# Mutational analysis of a minibinder against Escherichia coli HslV

The starting design was a 64-residue minibinder that laid two helices across a mostly helical surface of Escherichia coli HslV, an ATP-dependent protease subunit.

Target sequence: MTTIVSVRRNGHVVIAGDGQATLGNTVMKGNVKKVRRLYNDKVIAGFAGGTADAFTLFELFERKLEMHQGHLVKAAVELAKDWRTDRMLRKLEALLAVADETASLIITGNGDVVQPENDLIAIGSGGPYAQAAARALLENTELSAREIAEKALDIAGDICIYTNHFHTIEELSYKA

Starting binder sequence: NKEIDEAIKRLKRISRSALEWLFGGLDEYEDPDKEFDRRGEVVKEIMDEAYEARQILKEIKAAQ

This is the structural model for those sequences.
């Protein structure tokens, strides 16, 4: 069980995730790093779902990025297509949040590539709590993208029994 | 920092080789789905360790 949040503001984009892995209602690990940097640190990515499936998908996505000279949307569409149609890949169960300086996307095993409104991503068990918190902070404060993501995850961790307070955060800075 | 860059490249090759192994030769098994699941658990550890090692090397390079 997982919470992943991504926030974009003022030439910064952040993906942040909690550390909890569960089997049913049992906490198995509290320090899973659910967010990575890909493609020579030009892309950040996080996952909700199984850790083995996610690491496989990160490697596949990075290969798609290499094939498409870092074009995020093209790489995401190609991954989603393969993920939906390939016999072995469609067994992988995860949601991916990916971002670069140009876009923030959710990629699913159903062939979906979604660019969320206001570049706010919130997925996983605590996703609705993080989304509400991050939206309120975006609309009512001048906090940085990183500060908003951290606060949104902390709030989700207080509410969601499947979300802890161990955070992995990756950030890109760019000229907007 | 040619040595650090080369080490990072070798760690990326390790992850890519693990990925290629995960999908290779599965139709030679009685139960390809079961073998794929077994390999996925092995590959998870290989890919995670290779990634973490690359991040350590990047931190060393940045400190110089």
């Amino acid at each position: 069980m997982t919470t992943i949040v991504s926030v974009r503001r003022n030439g910064h984009v952040v993906i942040a995730g909690d550390g909890q892995a569960t089997l049913g209602n049992t906490v198995m690990k509290g320090n899973v790093k659910k967010v990575r940097r890909l493609y020579n640190d030009k892309v950040i990515a996080g996952f909700a779902g199984g850790t083995a499936d996610a690491f496989t998908l990160f490697e596949l996505f990075e290969r798609k990025l290499e094939m498409h000279q870092g074009h995020l949307v093209k790489a995401a569409v190609e991954l989603a297509k393969d993920w939906r149609t390939d016999r072995m890949l469609r067994k992988l169960e995860a949601l991916l949040a990916v971002a670069d300086e140009t876009a923030s996307l959710i990629i699913t095993g159903n062939g979906d590539v979604v660019q969320p409104e206001n570049d706010l991503i919130a997925i996983g068990s605590g996703g609705p709590y993080a989304q509400a918190a991050a939206r309120a902070l975006l609309e009512n404060t001048e906090l940085s993208a990183r500060e908003i993501a951290e606060k949104a995850l902390d709030i989700a961790g207080d509410i969601c029994i499947y979300t802890n307070h161990f955070h992995t955060i990756e950030e890109l800075s760019y000229k907007a | 920092n040619k040595e650090i860059d080369e080490a990072i490249k070798r760690l990326k090759r390790i992850s890519r080789s693990a990925l290629e192994w995960l999908f290779g030769g599965l139709d030679e098994y009685e139960d390809p789905d079961k073998e794929f699941d077994r390999r996925g658990e092995v590959v998870k550890e290989i890919m995670d360790e290779a990634y973490e090692a690359r991040q350590i090397l990047k931190e060393i390079k940045a400190a110089q």

Binder Leu19, Leu22 and Phe23 in helix 1, Leu26 in the loop and Phe36 in helix 2 covered a largely nonpolar target patch of Thr56, Leu60, Met88, Leu89 and Leu92. Farther along helix 2, Lys44, Met47 and Asp48 surrounded target Phe55, while Asp48 and Tyr51 engaged target Arg36. All complexes were modeled, so both structures and outcomes are predictions rather than measurements.

Round 1. With Phe36Leu and Lys44Phe, the binder was predicted to rank far below the starting design. In helix 2, Phe36 had rested against target Met88 and Leu92, and Lys44 against target Thr51, Ala52 and Phe55. The mutant could not be placed reliably, so the loss could not be traced to either mutation.

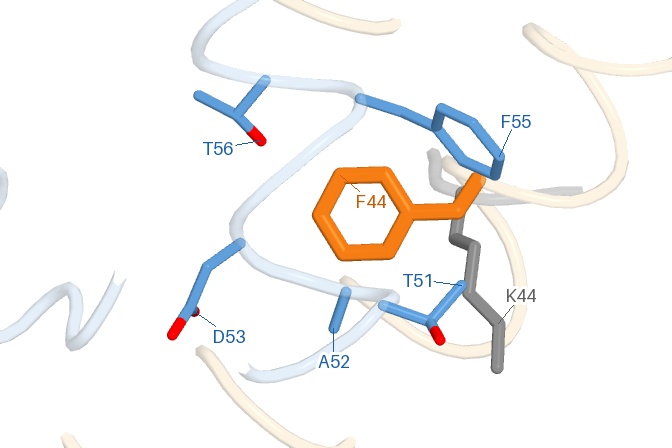
Lys44Phe beside target Thr51, Ala52 and Phe55, with the old side chain gray, the new one orange and target residues blue. The close-ups each come from a single predicted structure, whose polar contacts are dashed; a bond that most other predictions lack is treated as absent in the text.

Round 2. The predicted effect of Leu22His and Asp48Trp on binding was strongly detrimental. Leu22 in helix 1 had touched target Thr56, and Asp48 in helix 2 had formed a salt bridge with target Arg36. No dependable binding geometry emerged to explain the loss, and the starting design was retained.

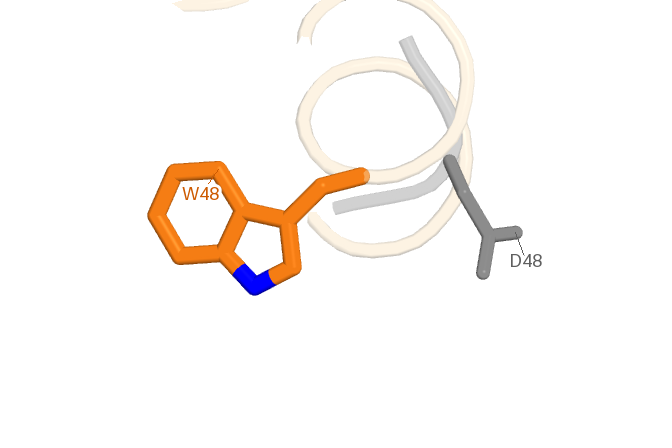
Asp48Trp, with the old binder overlaid on the new pose and no target residue near enough to draw.

Round 3. According to the model, Arg16Phe and Glu20Asp likely enhanced binding. Neither helix 1 position had held a steady contact. Phe16 now lay against target Glu62, Arg63 and Glu66, and Asp20 formed a salt bridge with target Arg63. The ring plausibly covered the hydrocarbon stems of these charged residues. Both mutations were carried forward, their contributions unseparated.

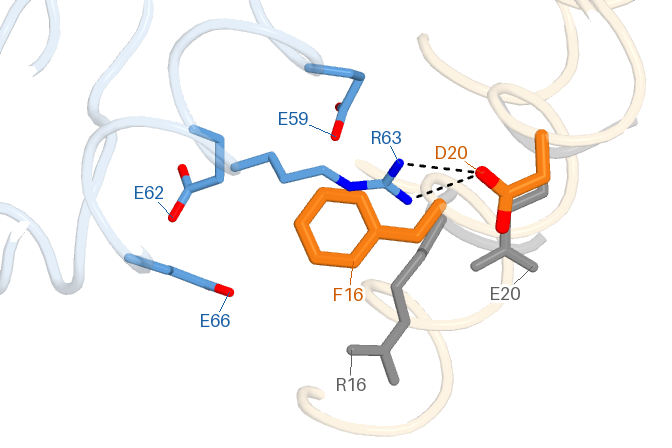
Arg16Phe and Glu20Asp with target Glu62, Arg63 and Glu66.

Round 4. Phe16Lys and Met47Leu were evaluated, and the predicted verdict was neutral. Lys16 exchanged ring packing for a salt bridge with target Glu66 and a backbone hydrogen bond to target Arg63, perhaps an even trade. Leu47 still met target Phe55 and Glu59, though not Thr56. Neither was kept.

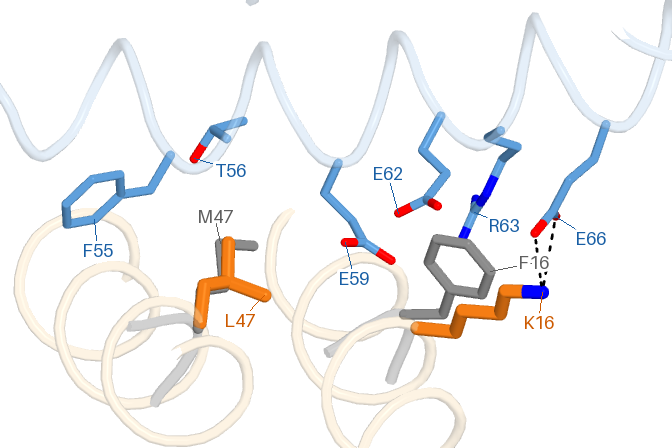
Met47Leu and Phe16Lys with target Phe55, Glu59, Arg63 and Glu66.

Round 5. In short, Gly40Gln and Ile56Lys gave much better predicted binding. Gly40 in helix 2 had only grazed target Ala52, whereas Gln40 packed against it and hydrogen-bonded to its backbone and to target Asp53 and Thr56. Binder position 56 made no steady contact before or after, so the amide filling a polar gap was the likelier cause. Both mutations were carried forward.

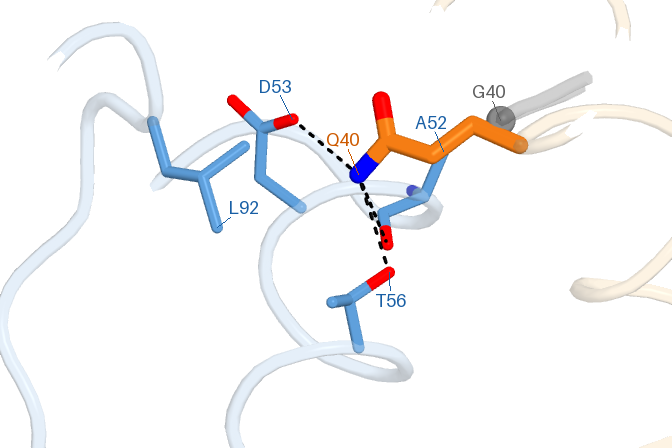
Gly40Gln with target Ala52, Asp53, Thr56 and Leu92.

Round 6. With Lys44Ala and Lys58Phe, the binder was predicted to rank alongside the running best. In helix 2, Ala44 touched target Ala52 but released Thr51 and Phe55. Phe58 gave up a salt bridge with target Asp41 and lay against target Asn40 and Asp41. Both lysines appeared dispensable, but the running best stood.

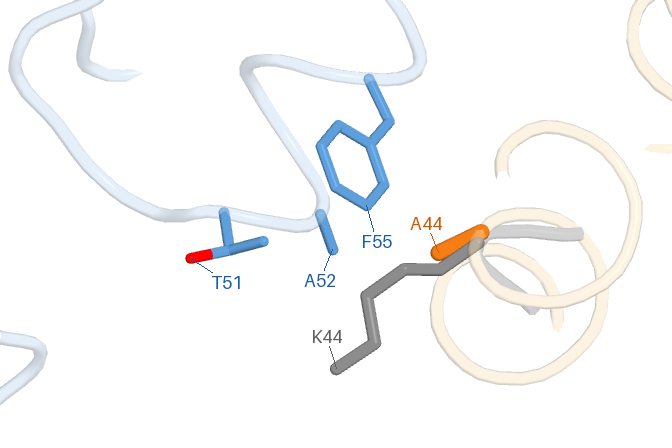
Lys44Ala with target Thr51, Ala52 and Phe55.

Round 7. The computed effect of Lys12Tyr and Arg54Asn was strongly detrimental. Lys12 in helix 1 had formed salt bridges with target Glu62 and Glu66, while Tyr12 hardly reached the surface. Asn54 in helix 2 lost a marginal contact with target Glu59. Removing two positive charges near this acidic stretch may have caused the decline.

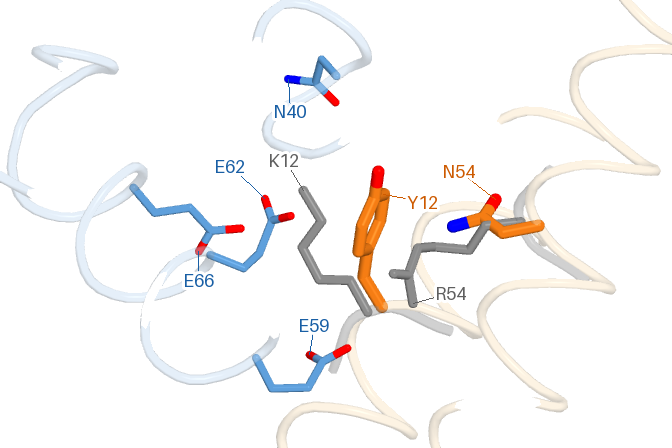
Lys12Tyr and Arg54Asn with target Asn40, Glu59, Glu62 and Glu66.

Round 8. The model indicated that Lys12Leu, Phe16Lys and Phe36Trp greatly diminished binding. Leu12 lost the salt bridges to target Glu62 and Glu66, although Lys16 paired with the latter. Trp36 stayed against target Met88 and Leu92, but binder Phe23 lost touch with target Thr56 and Met88, suggesting a less well seated helix 1.

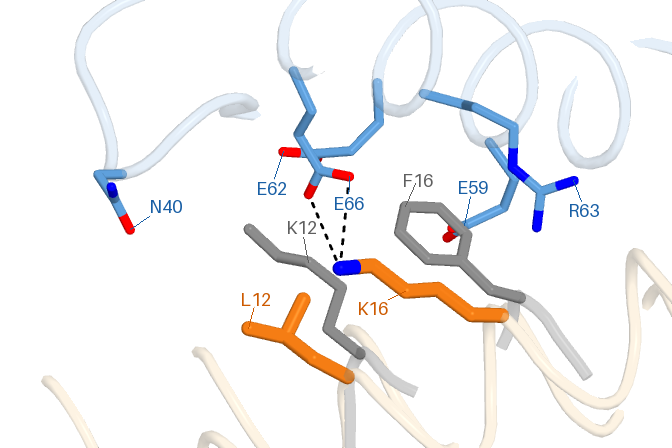
Phe16Lys and Lys12Leu with target Glu62, Arg63 and Glu66.

Round 9. Asp20Glu and Gln40Gly were evaluated, and the predicted verdict was a large loss. These reversions replaced the binder's salt-bridge partner for target Arg63 and its hydrogen-bonding partner for target Ala52, Asp53 and Thr56. The mutant had no reliable placement. Because earlier designs had docked with Gly40, losing the glutamine may not have been the whole cause.

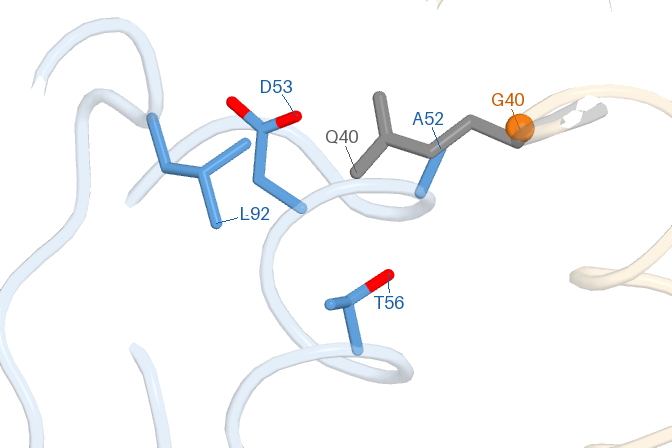
Gln40Gly with target Ala52, Asp53 and Thr56.

Round 10. In brief, Lys44Ala, Met47Phe and Lys58Phe gave better predicted binding. Met47 had contacted target Phe55 and Glu59, and Phe47 also reached target Thr56. Ala44 and Phe58 repeated their contacts from round 6, where the pair had been neutral. That comparison pointed to Phe47, whose broad ring probably fitted the surface better. All three were carried forward.

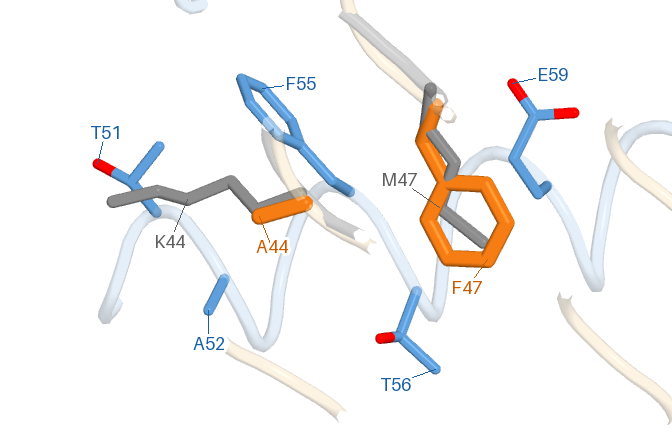
Met47Phe and Lys44Ala with target Ala52, Phe55, Thr56 and Glu59.

Round 11. With Leu19Trp and Phe47Leu, the binder was predicted to rank below the running best. Trp19 in helix 1 gained packing and a hydrogen bond at target Thr56 but left target Arg63. Leu47 lost target Thr56, and binder Lys12 lost its salt bridges. Either the bulk at 19 or the smaller side chain at 47 could have been responsible.

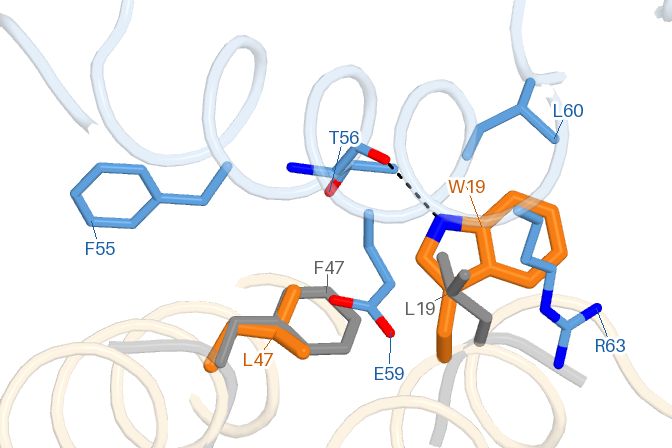
Leu19Trp and Phe47Leu with target Phe55, Thr56, Leu60 and Arg63.

Round 12. The predicted effect of Ser15Arg and Gln40Phe was strongly detrimental. Arg15 in helix 1 added salt bridges to target Glu59 and Glu62, but binder Lys12 and Phe16 lost their hold on the latter. Phe40 packed against target Asp53 and Thr56 without the glutamine's hydrogen bonds. Covering polar groups with a nonpolar ring may have been costly.

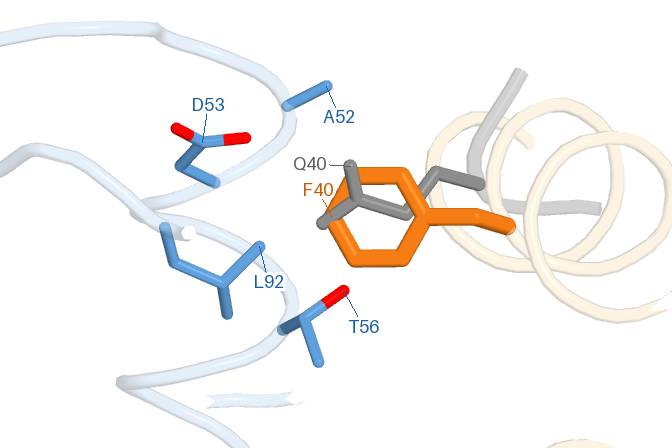
Gln40Phe with target Ala52, Asp53, Thr56 and Leu92.

Round 13. According to the model, Ala44Phe, Gln55Lys and Phe58Lys likely left binding unchanged. Along helix 2, Phe44 added packing against target Thr51 and Phe55, and Lys58 restored the salt bridge to target Asp41. Lys55 lost a hydrogen bond to that aspartate and sat near the like-charged target Lys33. Gains and losses may have canceled, and none of the mutations was kept.

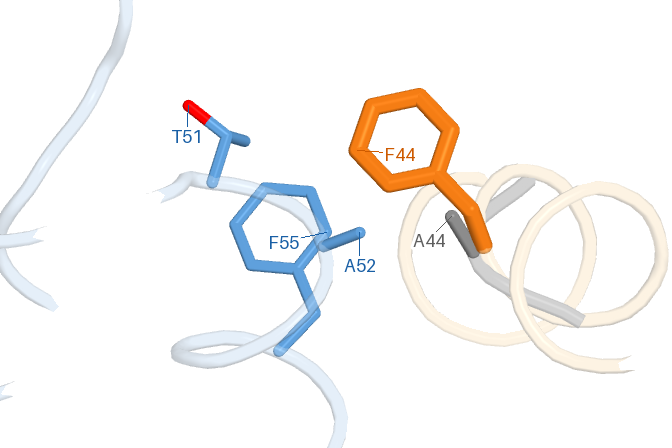
Ala44Phe with target Thr51, Ala52 and Phe55.

Round 14. Phe16Lys and Glu52Tyr were evaluated, and the computed verdict was neutral. Lys16 again traded packing for a salt bridge with target Glu66, while binder Lys12 lost its own salt bridges. Tyr52 in helix 2 leaned on target Lys33, which the glutamate had only brushed. The running best was retained.

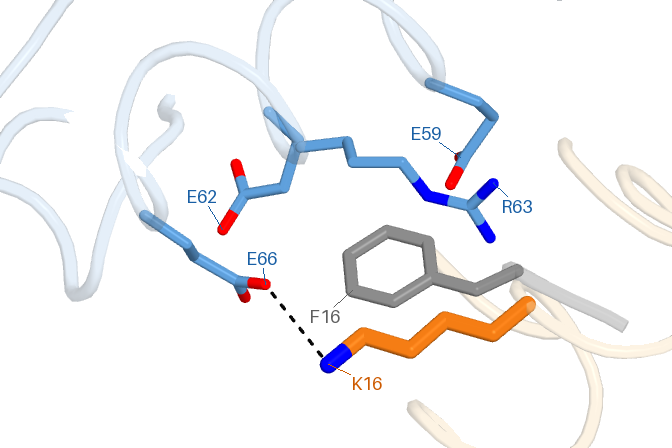
Phe16Lys with target Glu62, Arg63 and Glu66.

Round 15. In short, Lys12Leu, Leu26Met and Phe36Trp brought no predicted change. Leu12 replaced polar contacts with packing against target Glu62, Met26 in the loop stayed on target Met88, and Trp36 exchanged target Leu92 for Leu89. None was kept. Leu12 and Trp36 had also featured in the large loss of round 8, so their effect apparently depended on the surrounding sequence.

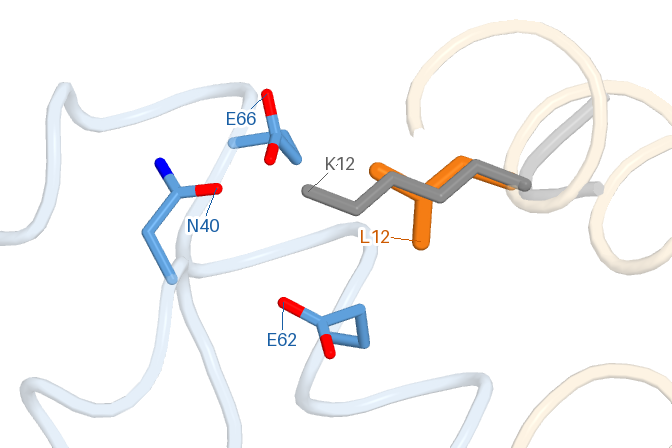
Lys12Leu with target Asn40, Glu62 and Glu66.

Round 16. With Leu19Phe, Phe47Leu and Phe58Lys, the binder was predicted to rank below the running best. Phe19 gained target Thr56 as Leu47 lost it, and Lys58 paired with target Asp41. As in round 11, binder Lys12 and Ser15 lost contacts with the target's glutamates, suggesting that a ring at 19 combined with leucine at 47 shifted helix 1.

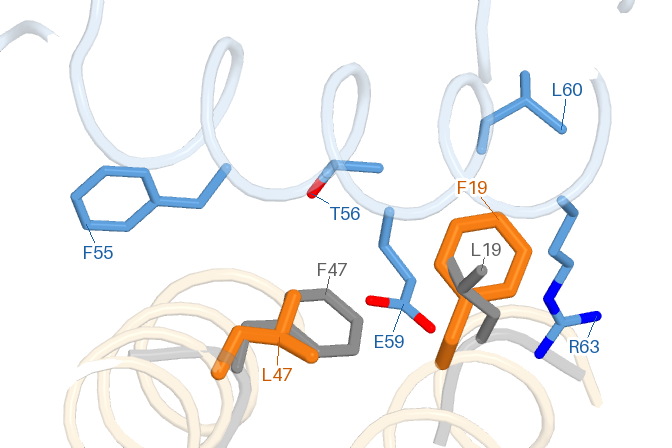
Leu19Phe and Phe47Leu with target Phe55, Thr56, Glu59 and Leu60.

Round 17. The modeled effect of Gln40Arg and Asp48Trp was neutral. Arg40 replaced the glutamine's hydrogen bonds with a salt bridge to target Asp53 and a hydrogen bond to the backbone of target Lys91, despite that lysine's like charge. Trp48 gave up target Arg36 and packed against target Lys33 and Phe55. The new contacts seemed only to compensate, and neither mutation was kept.

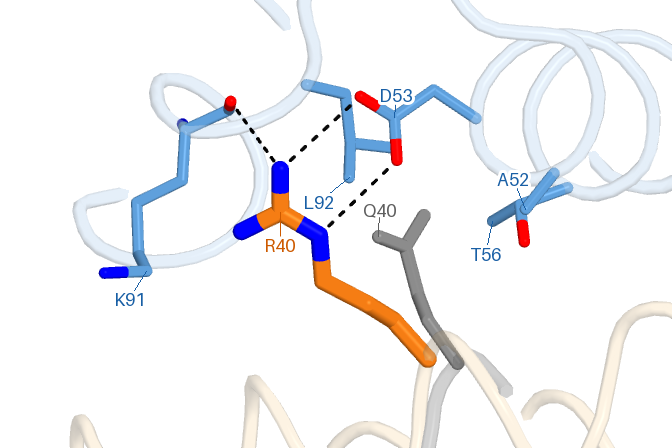
Gln40Arg with target Asp53, Lys91 and Leu92.

Round 18. The model indicated that Phe16Lys, Ala44Asp and Arg54Glu sharply diminished binding. Lys16 paired with target Glu66, as it had in neutral rounds. Glu54 lost the arginine's salt bridge to target Glu59, and Asp44 put a carboxylate against target Ala52 and Phe55. Added negative charge facing an acidic target helix was a plausible cause.

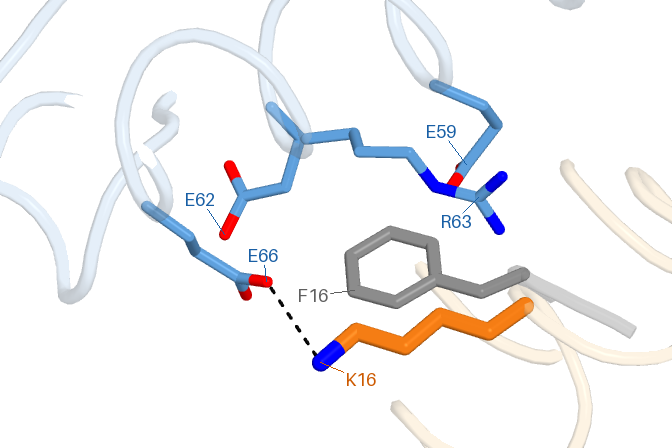
Phe16Lys with target Glu59, Glu62, Arg63 and Glu66.

Round 19. Leu19Phe and Arg54Tyr were evaluated, and the predicted verdict was a large loss. Phe19 kept the leucine's partners, but binder Phe23 lost target Thr56 and Leu60. Tyr54 exchanged the salt bridge with target Glu59 for hydrogen bonds to target Asn40. Crowding in helix 1 and the lost charge may both have contributed.

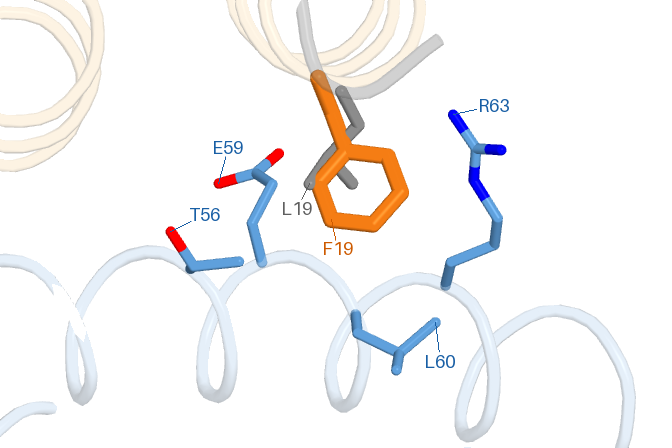
Leu19Phe with target Thr56, Glu59, Leu60 and Arg63.

The best design overall came from round 10 and carried Arg16Phe, Glu20Asp, Gly40Gln, Lys44Ala, Met47Phe, Ile56Lys and Lys58Phe. Its interface was modeled with confidence, and its predicted binding was far better than that of the starting design.

Final binder sequence: NKEIDEAIKRLKRISFSALDWLFGGLDEYEDPDKEFDRRQEVVAEIFDEAYEARQKLFEIKAAQ

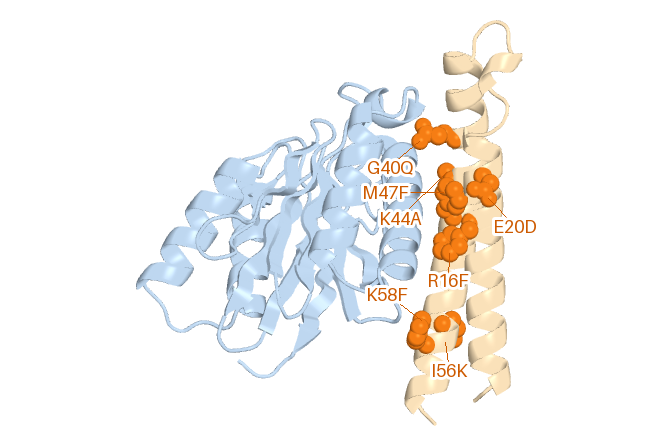
The final complex, with the target pale blue, the binder pale orange and side chains that differ from the start as orange spheres.

Overall, the predictions favored a nonpolar center bordered by matched polar groups. Binder Leu19, Phe23, Leu26 and Phe36 covered the target patch around Leu60 and Met88, while Asp48 and Tyr51 held target Arg36. The best-supported preferences were an aromatic ring at binder position 47, beside target Phe55 and Thr56, and a long hydrogen-bond donor at 40, glutamine or possibly arginine, directed at target Asp53. Binder Phe16 and Asp20 suited the surface around target Arg63, and the positive charges of binder Lys12 and Arg54 complemented target Glu59, Glu62 and Glu66. Binder positions 44 and 58 tolerated either lysine or nonpolar side chains.

The predictions disfavored designs with an aromatic residue at binder position 19, glycine or phenylalanine at 40, a replacement for Arg54, or extra negative charge at 44 and 54. These changes were tested only alongside other mutations, so each remains an inferred feature to avoid.